Fitting a minibinder to a bacterial cupin domain

A histidine sits in a loop of the (S)-ureidoglycine aminohydrolase cupin domain-containing protein from Microbacteriaceae, just past a run of valines on a strand. It marks the site where an 81-residue minibinder is modelled to meet this target. All structures and binding changes here come from a computational model that judges predicted interfaces, and none is measured.

The target sequence: MSEQFITAGSVDAAKREPFEVGEVQWVRRPGEGERDELSAGYWFITPEQTPGPMVVVAHADETIYIIEGRVRIEPEGSAAFEVSAGGSASMNKGVSATWTVLEPTVEFFVYS

The starting binder: SREERRRELAASVRRRLEAVMARVKNSDDEELKELLQYIYDNAESYSNDQLKAMLQAMSRFLHDAAFGPAPLREALKEIIQ

Predicted structure:
Amino acid sequence: MSEQFITAGSVDAAKREPFEVGEVQWVRRPGEGERDELSAGYWFITPEQTPGPMVVVAHADETIYIIEGRVRIEPEGSAAFEVSAGGSASMNKGVSATWTVLEPTVEFFVYS
Amino acid sequence: SREERRRELAASVRRRLEAVMARVKNSDDEELKELLQYIYDNAESYSNDQLKAMLQAMSRFLHDAAFGPAPLREALKEIIQ
Repeated sequence: MSEQFITAGSVDAAKREPFEVGEVQWVRRPGEGERDELSAGYWFITPEQTPGPMVVVAHADETIYIIEGRVRIEPEGSAAFEVSAGGSASMNKGVSATWTVLEPTVEFFVYS
Repeated sequence: SREERRRELAASVRRRLEAVMARVKNSDDEELKELLQYIYDNAESYSNDQLKAMLQAMSRFLHDAAFGPAPLREALKEIIQ
């Protein structure tokens, strides 16, 4: 049967832990619920931690909200756009995009 | 350009491989560790489609708890065949 799983959190830099690039504060860790691909948290990243553009190919649908900072996203075959504080973006699994971190950034993300 | 795109992809693959290699540094899957190094050394030899598939597979490994070292090894082997 179903299992009741509830988690909550607010952005708190003291709760960061190392991530592949930058740091993460998990709200929902990969594997905590019944859906392995679903995770959510806050990503903390600076331009110095990513010295140049990086290509990301989405392993799952991803939705982001920028709390602070600014990133540039250039989807393959489409015009680049920037997302800064208050902005959101969402992308399908498999989308290839080039990311540039333009300012120190705090991003809420959900993989689903 | 197509070649500029390939260089971007190869550089991204190398950076992602560094994160994956760090994650599996203490793993006993020596085949995987050798494969990661081989791809790293030859990253500019792969097609754009191969490089994108590698990026997606490594992203899944880093973010999907059900996708571990063995599935990653098999995926990467298939991509470079």

The binder's third helix lies against that histidine, H59, and the target's V55 and V57. Its first helix also meets V55 and reaches the target's E20. Each step makes one edit to the running best, initially the starting binder.

Does A65->R improve predicted binding, or is it a liability? It's a liability. The binder's loop alanine rests against the target's P30, while the arginine variant has no reliable pose. Its contacts therefore cannot explain the loss.

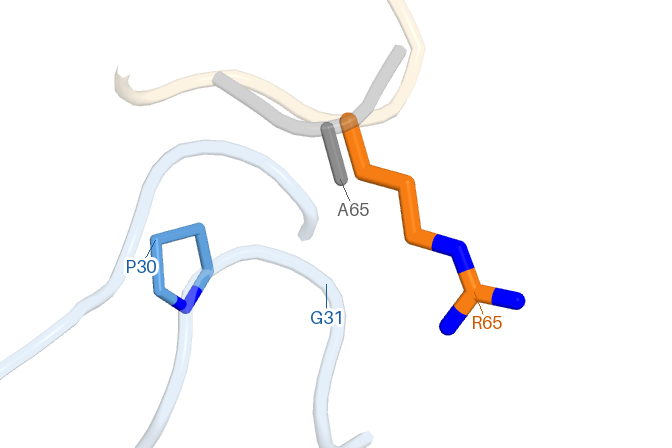
A65->R near the target's P30 and G31, with the old side chain gray, the new one orange and target residues blue. In every panel, a dashed line is a polar contact in that particular model; a bond that most other predictions lack is treated as absent in the text.

How does L55->I alter the modelled interaction? It is greatly diminished. The third-helix leucine lies against the target's V55 and V57, and the variant cannot be placed with confidence. Isoleucine is just as greasy but branches nearer the backbone, so shape probably matters.

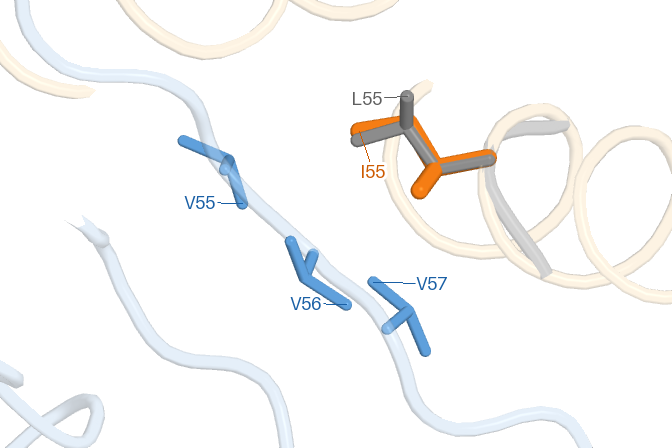
L55->I overlaid on the earlier pose, with the target's V55, V56 and V57.

How should H63->N rank against the running best in predicted binding? Far below it. The binder's histidine nestles among the target's F19, H59 and Y111. Asparagine yields no dependable pose, perhaps because a small amide cannot replace a ring among rings.

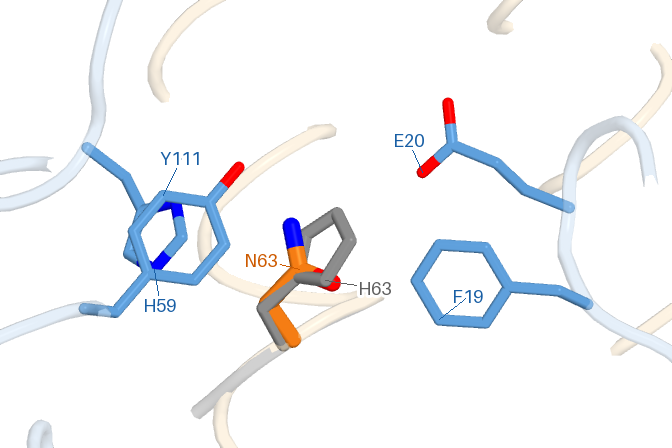
H63->N overlaid on the earlier pose, with the target's F19, H59 and Y111.

Is A65->I likely to gain or lose affinity? Neither; predicted affinity holds. Isoleucine only grazes the target's P30 and G31, so its extra bulk seems to find little use. Alanine stays.

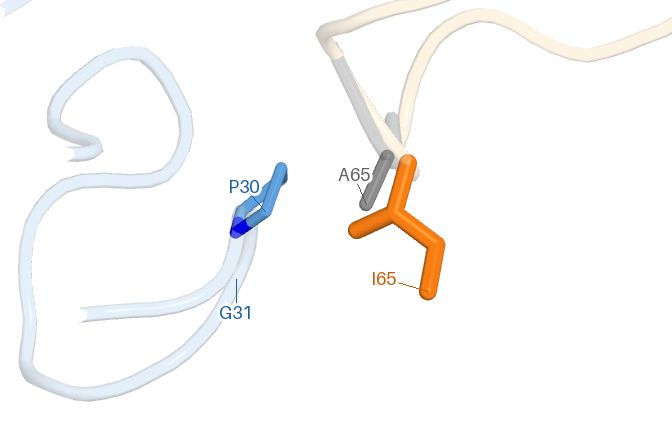
A65->I beside the target's P30 and G31.

Does K52->Y improve predicted binding? No, it makes it far worse. The third-helix lysine leans on the target's V57 and forms a salt bridge with its E76. Tyrosine leaves the pose uncertain, plausibly because it cannot supply that positive charge.

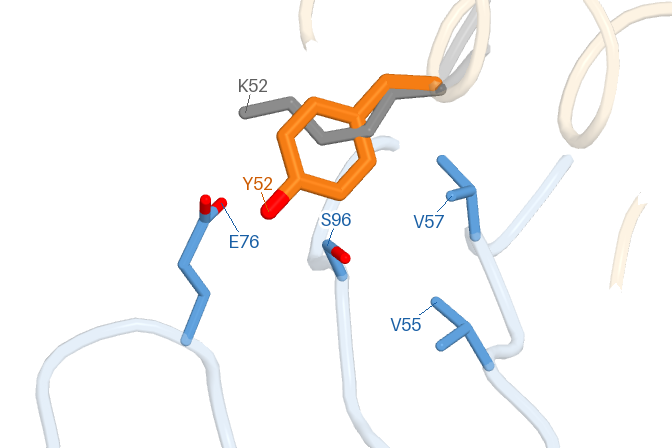
K52->Y overlaid on the earlier pose, with the target's V57 and E76.

Say Q56->N goes into the binder: gain, loss or no real change? A predicted loss. Glutamine touches the target's V57 and H59 and hydrogen-bonds to its A58 backbone. The variant has no trustworthy pose; asparagine, one carbon shorter, may lack the reach.

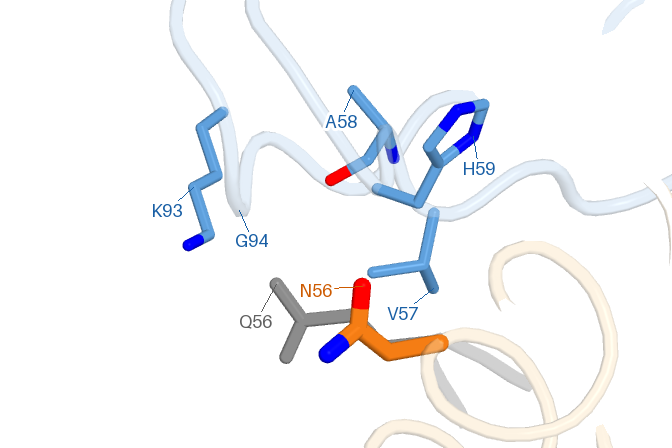
Q56->N near the target's V57, A58 and H59.

Is L55->M a help or a liability? A predicted liability, though milder than isoleucine. Leucine's fit against the target's V55 and V57 again gives way to an uncertain pose. Flexible methionine may imitate its shape only in part.

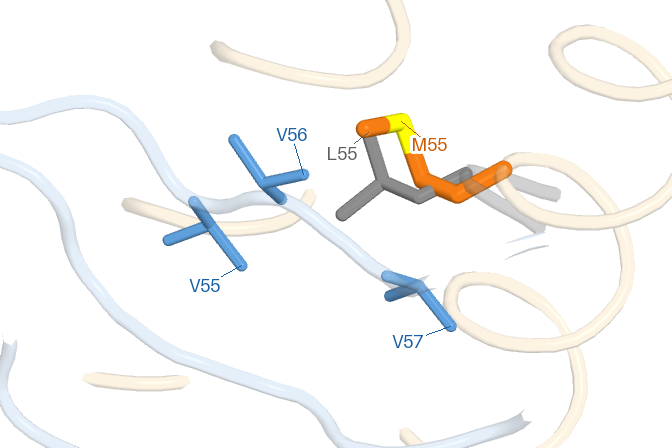
L55->M beside the target's V55, V56 and V57.

What does L62->F do to the modelled interaction? It greatly enhances it. The third-helix leucine meets only the target's E20, whereas phenylalanine also lies against its F19. Elsewhere, the binder's R16 picks up the target's M54. Ring-to-ring packing probably contributes, and the edit is carried forward.

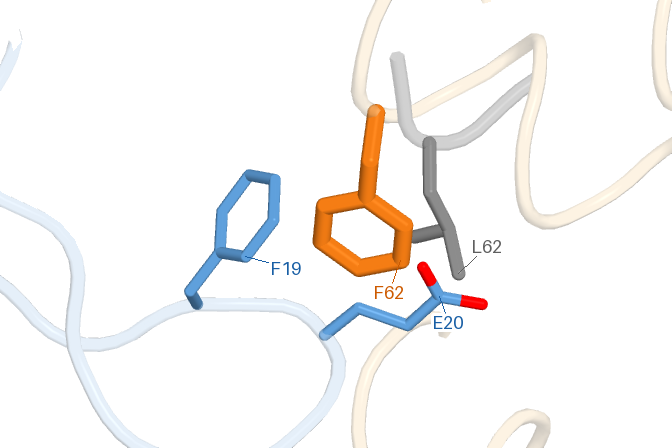
L62->F with the target's F19 and E20.

Where does R15->Q rank in predicted binding? Above the running best, so it is kept. The first-helix arginine only brushes the target's T50, P51, P53 and M54. Glutamine settles against the target's V21 and hydrogen-bonds to its T50, suggesting that a shorter polar group fits better.

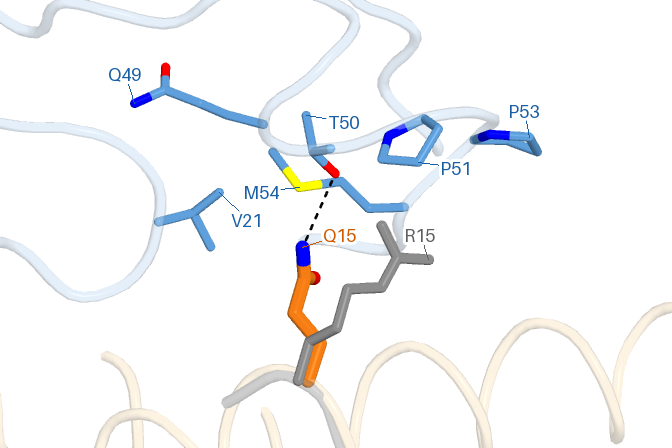
R15->Q among the target's V21, T50, P51, P53 and M54.

Should Q15->Y be expected to gain or lose affinity? To lose it. Tyrosine still meets the target's V21 and adds its P51, but trades the hydrogen bond to T50 for one to the target's Q49 backbone. These contacts do not clearly explain the drop.

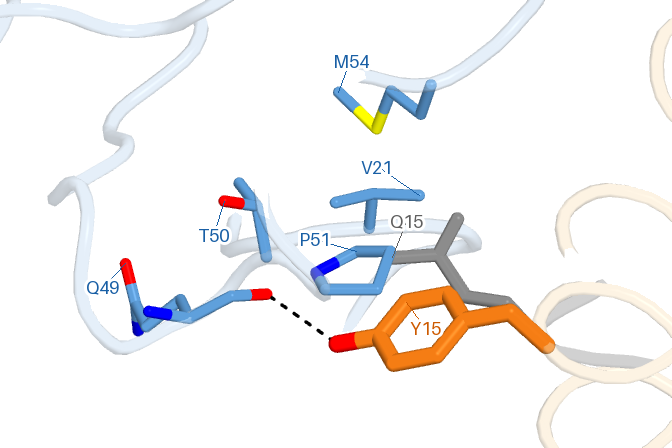
Q15->Y with the target's V21, Q49, T50 and P51.

Does L55->K improve computed binding? No, it makes it much worse. No convincing pose emerges, and burying a charge against the target's V55 and V57 is probably costly. Since isoleucine and methionine also fall short, this spot appears to need leucine's shape as well as its greasiness.

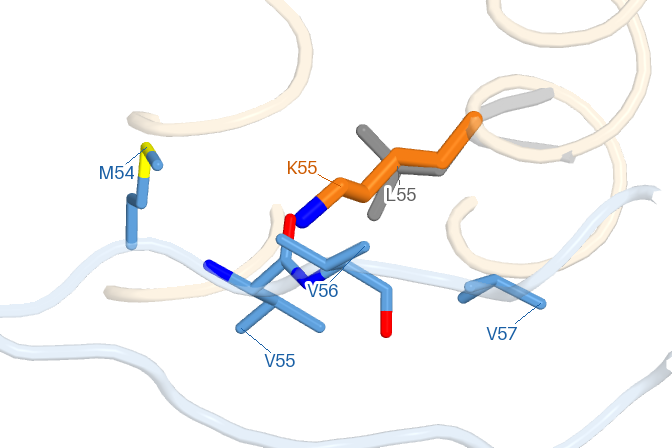
L55->K overlaid on the earlier pose, with the target's V55 and V57.

With S59->Q, is there a gain, a loss or no real change? No real change is predicted. The third-helix serine already touches and hydrogen-bonds to the target's H59. Glutamine adds bonds to that residue's backbone and to the target's Y111, with no evident benefit. Serine stays.

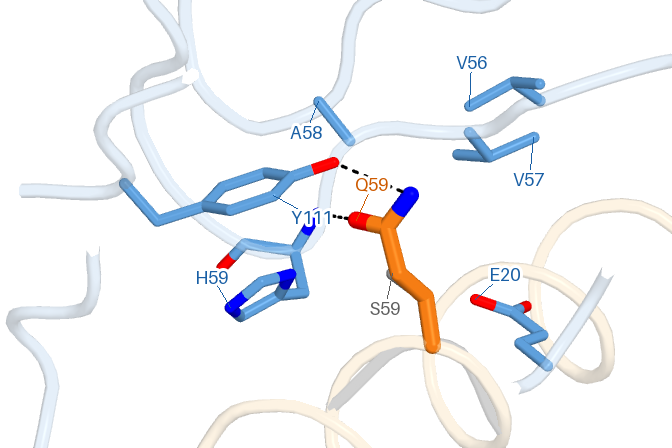
S59->Q near the target's H59 and Y111.

Does A19->H improve modelled binding, or is it a liability? It's a liability. The first-helix alanine sits against the target's E20. Histidine adds a hydrogen bond to that residue's backbone and touches the target's V21. Crowding is possible, but the contacts leave the loss unexplained.

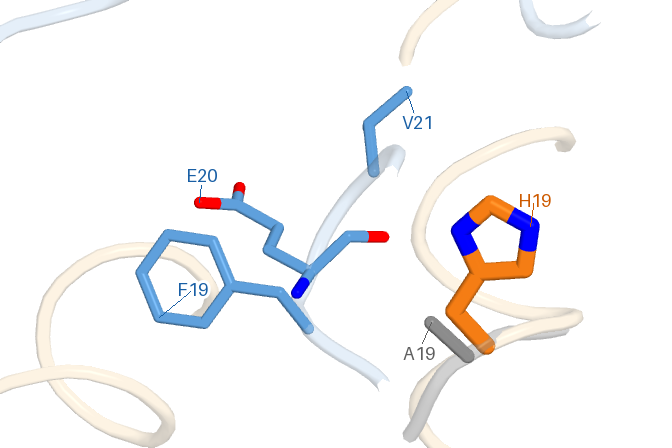
A19->H beside the target's F19, E20 and V21.

How does R16->Y change the predicted interaction? It is sharply diminished. The first-helix arginine forms a salt bridge with the target's E20 and hydrogen-bonds to its V55 backbone. Tyrosine gives no reliable pose, presumably because a rigid, neutral ring cannot do both jobs.

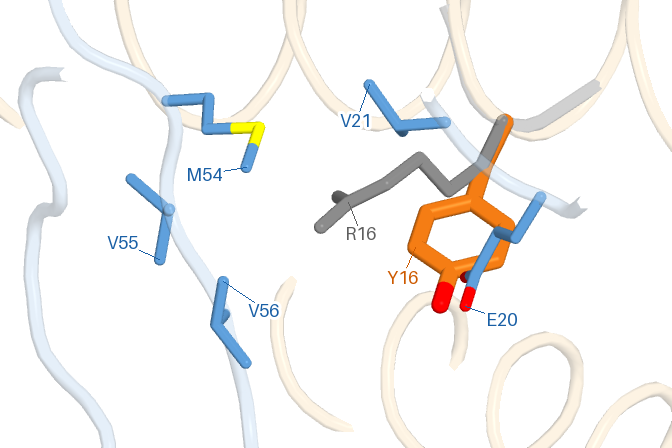
R16->Y overlaid on the earlier pose, with the target's E20, V21 and V55.

How does A66->Q rank in computed binding? Level with the running best. Both side chains rest on the target's D36 from the binder's loop, and the amide finds no new partner. Alanine remains.

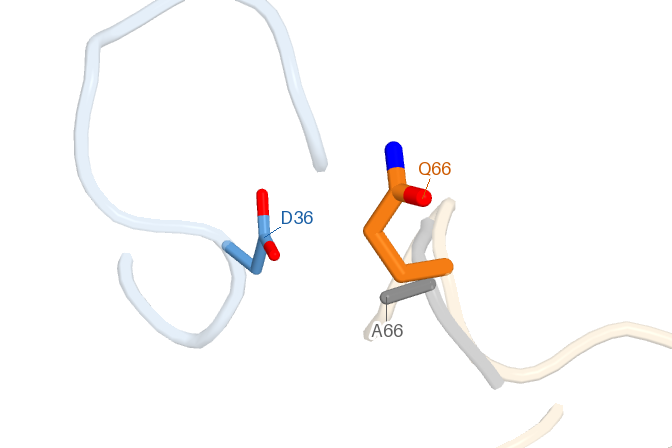
A66->Q next to the target's D36.

Is E8->I likely to gain or lose affinity? It is predicted to gain, and joins the running best. The first-helix glutamate touches the target's P53 and V55 and hydrogen-bonds to its T98. Isoleucine keeps only the proline contact, but a nonpolar side chain may suit that surface better than a partly buried charge.

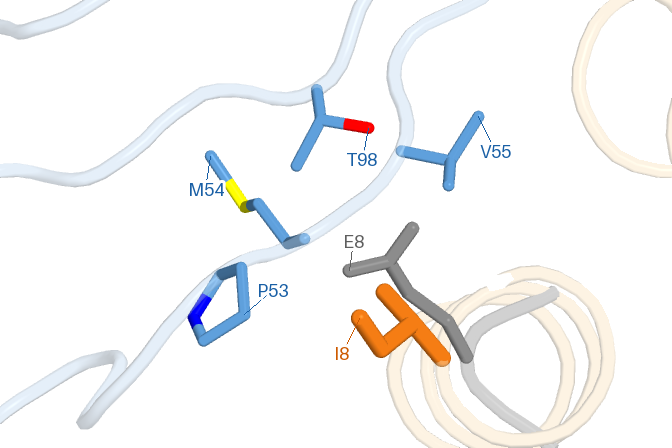
E8->I with the target's P53, V55 and T98.

Does S59->K improve predicted binding? No, it's roughly neutral. Like serine, lysine touches the target's H59, and it also hydrogen-bonds to the target's Y111 and forms a salt bridge with its E20. The binder's R16 loses its own bridge to E20, so the changes may cancel. Serine is retained.

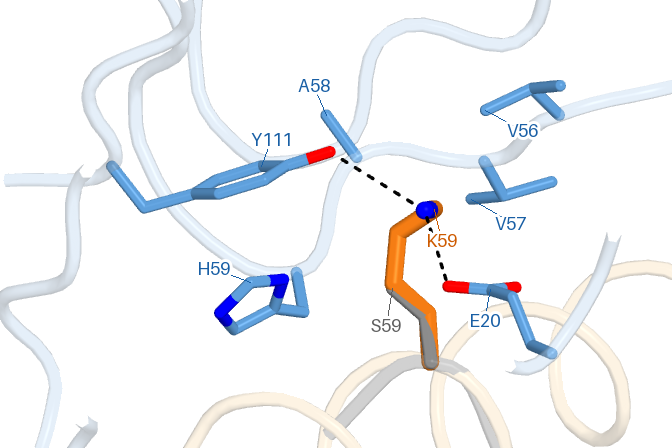
S59->K among the target's E20, V56, H59 and Y111.

Suppose the binder takes S12->L: gain, loss or no real change? A large predicted loss. The first-helix serine hydrogen-bonds to the target's V55 backbone, whereas leucine meets its P51 and M54 instead. The binder's I8, Q15 and R16 also lose their holds on the target's P53, T50 and V55, respectively, suggesting that the bulk displaces the helix.

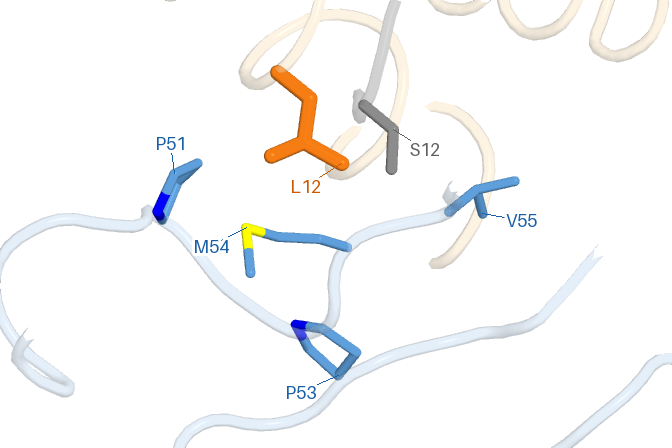
S12->L near the target's P51, P53, M54 and V55.

Is D64->K an improvement or a liability? Neither; it's predicted to be neutral and is not kept. The loop aspartate skims the target's P30, and lysine only adds glancing contact with its D36 and H59. New hydrogen bonds from the binder's A65 and A66 backbones to D36 bring no apparent advantage.

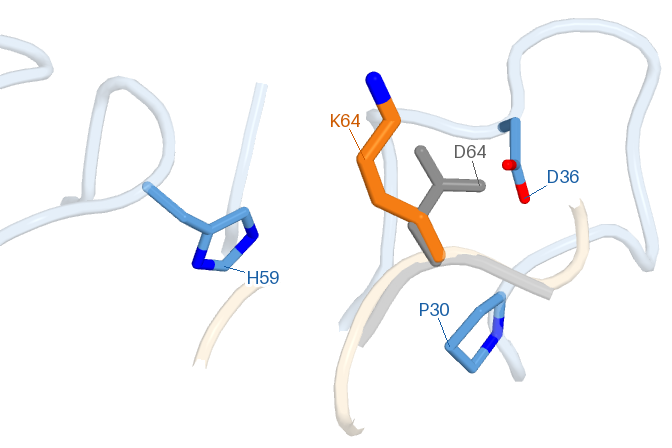
D64->K with the target's P30, D36 and H59.

The best design overall carries E8->I/R15->Q/L62->F and ranks far above the start in predicted binding, with a confidently modelled interface.

Its sequence: SREERRRILAASVRQRLEAVMARVKNSDDEELKELLQYIYDNAESYSNDQLKAMLQAMSRFFHDAAFGPAPLREALKEIIQ

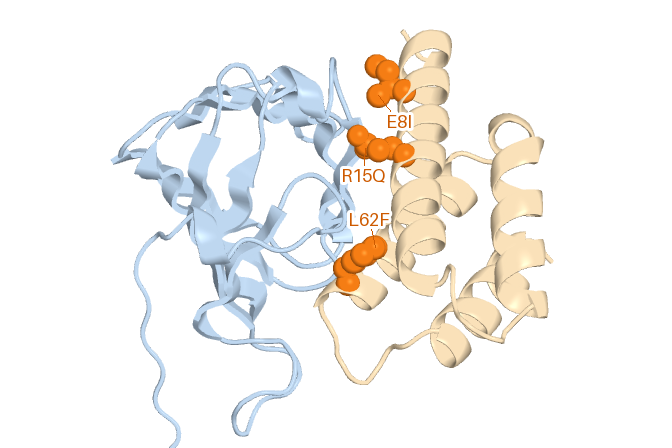
The final complex, with the target pale blue, the binder pale orange and side chains that differ from the start as orange spheres.

On the binder's third helix, the predictions favor closely matched shapes: leucine at 55 against the target's V55 and V57, and phenylalanine at 62 and histidine at 63 around its F19. They also favor lysine at 52 to pair with the target's E76, and glutamine at 56 to reach its A58 backbone.

On the first helix, they favor a small serine at 12 and an arginine at 16, both bonded to the target's V55 backbone, with the arginine also pairing with its E20. Nonpolar isoleucine suits binder position 8, polar glutamine suits 15, and alanine suits 19.

The changes to avoid, by these predictions, are bulk at binder positions 12 and 19, tyrosine at 15, and loss of the charges at 16 and 52. Even conservative swaps at 55 and 56 carry a cost. Binder position 59 tolerates longer polar side chains, and the loop from 64 to 66 is indifferent to the edits tried, apart from the unfavorable arginine at 65. In the model, this target rewards a well-fitting side chain more than one that simply adds contacts.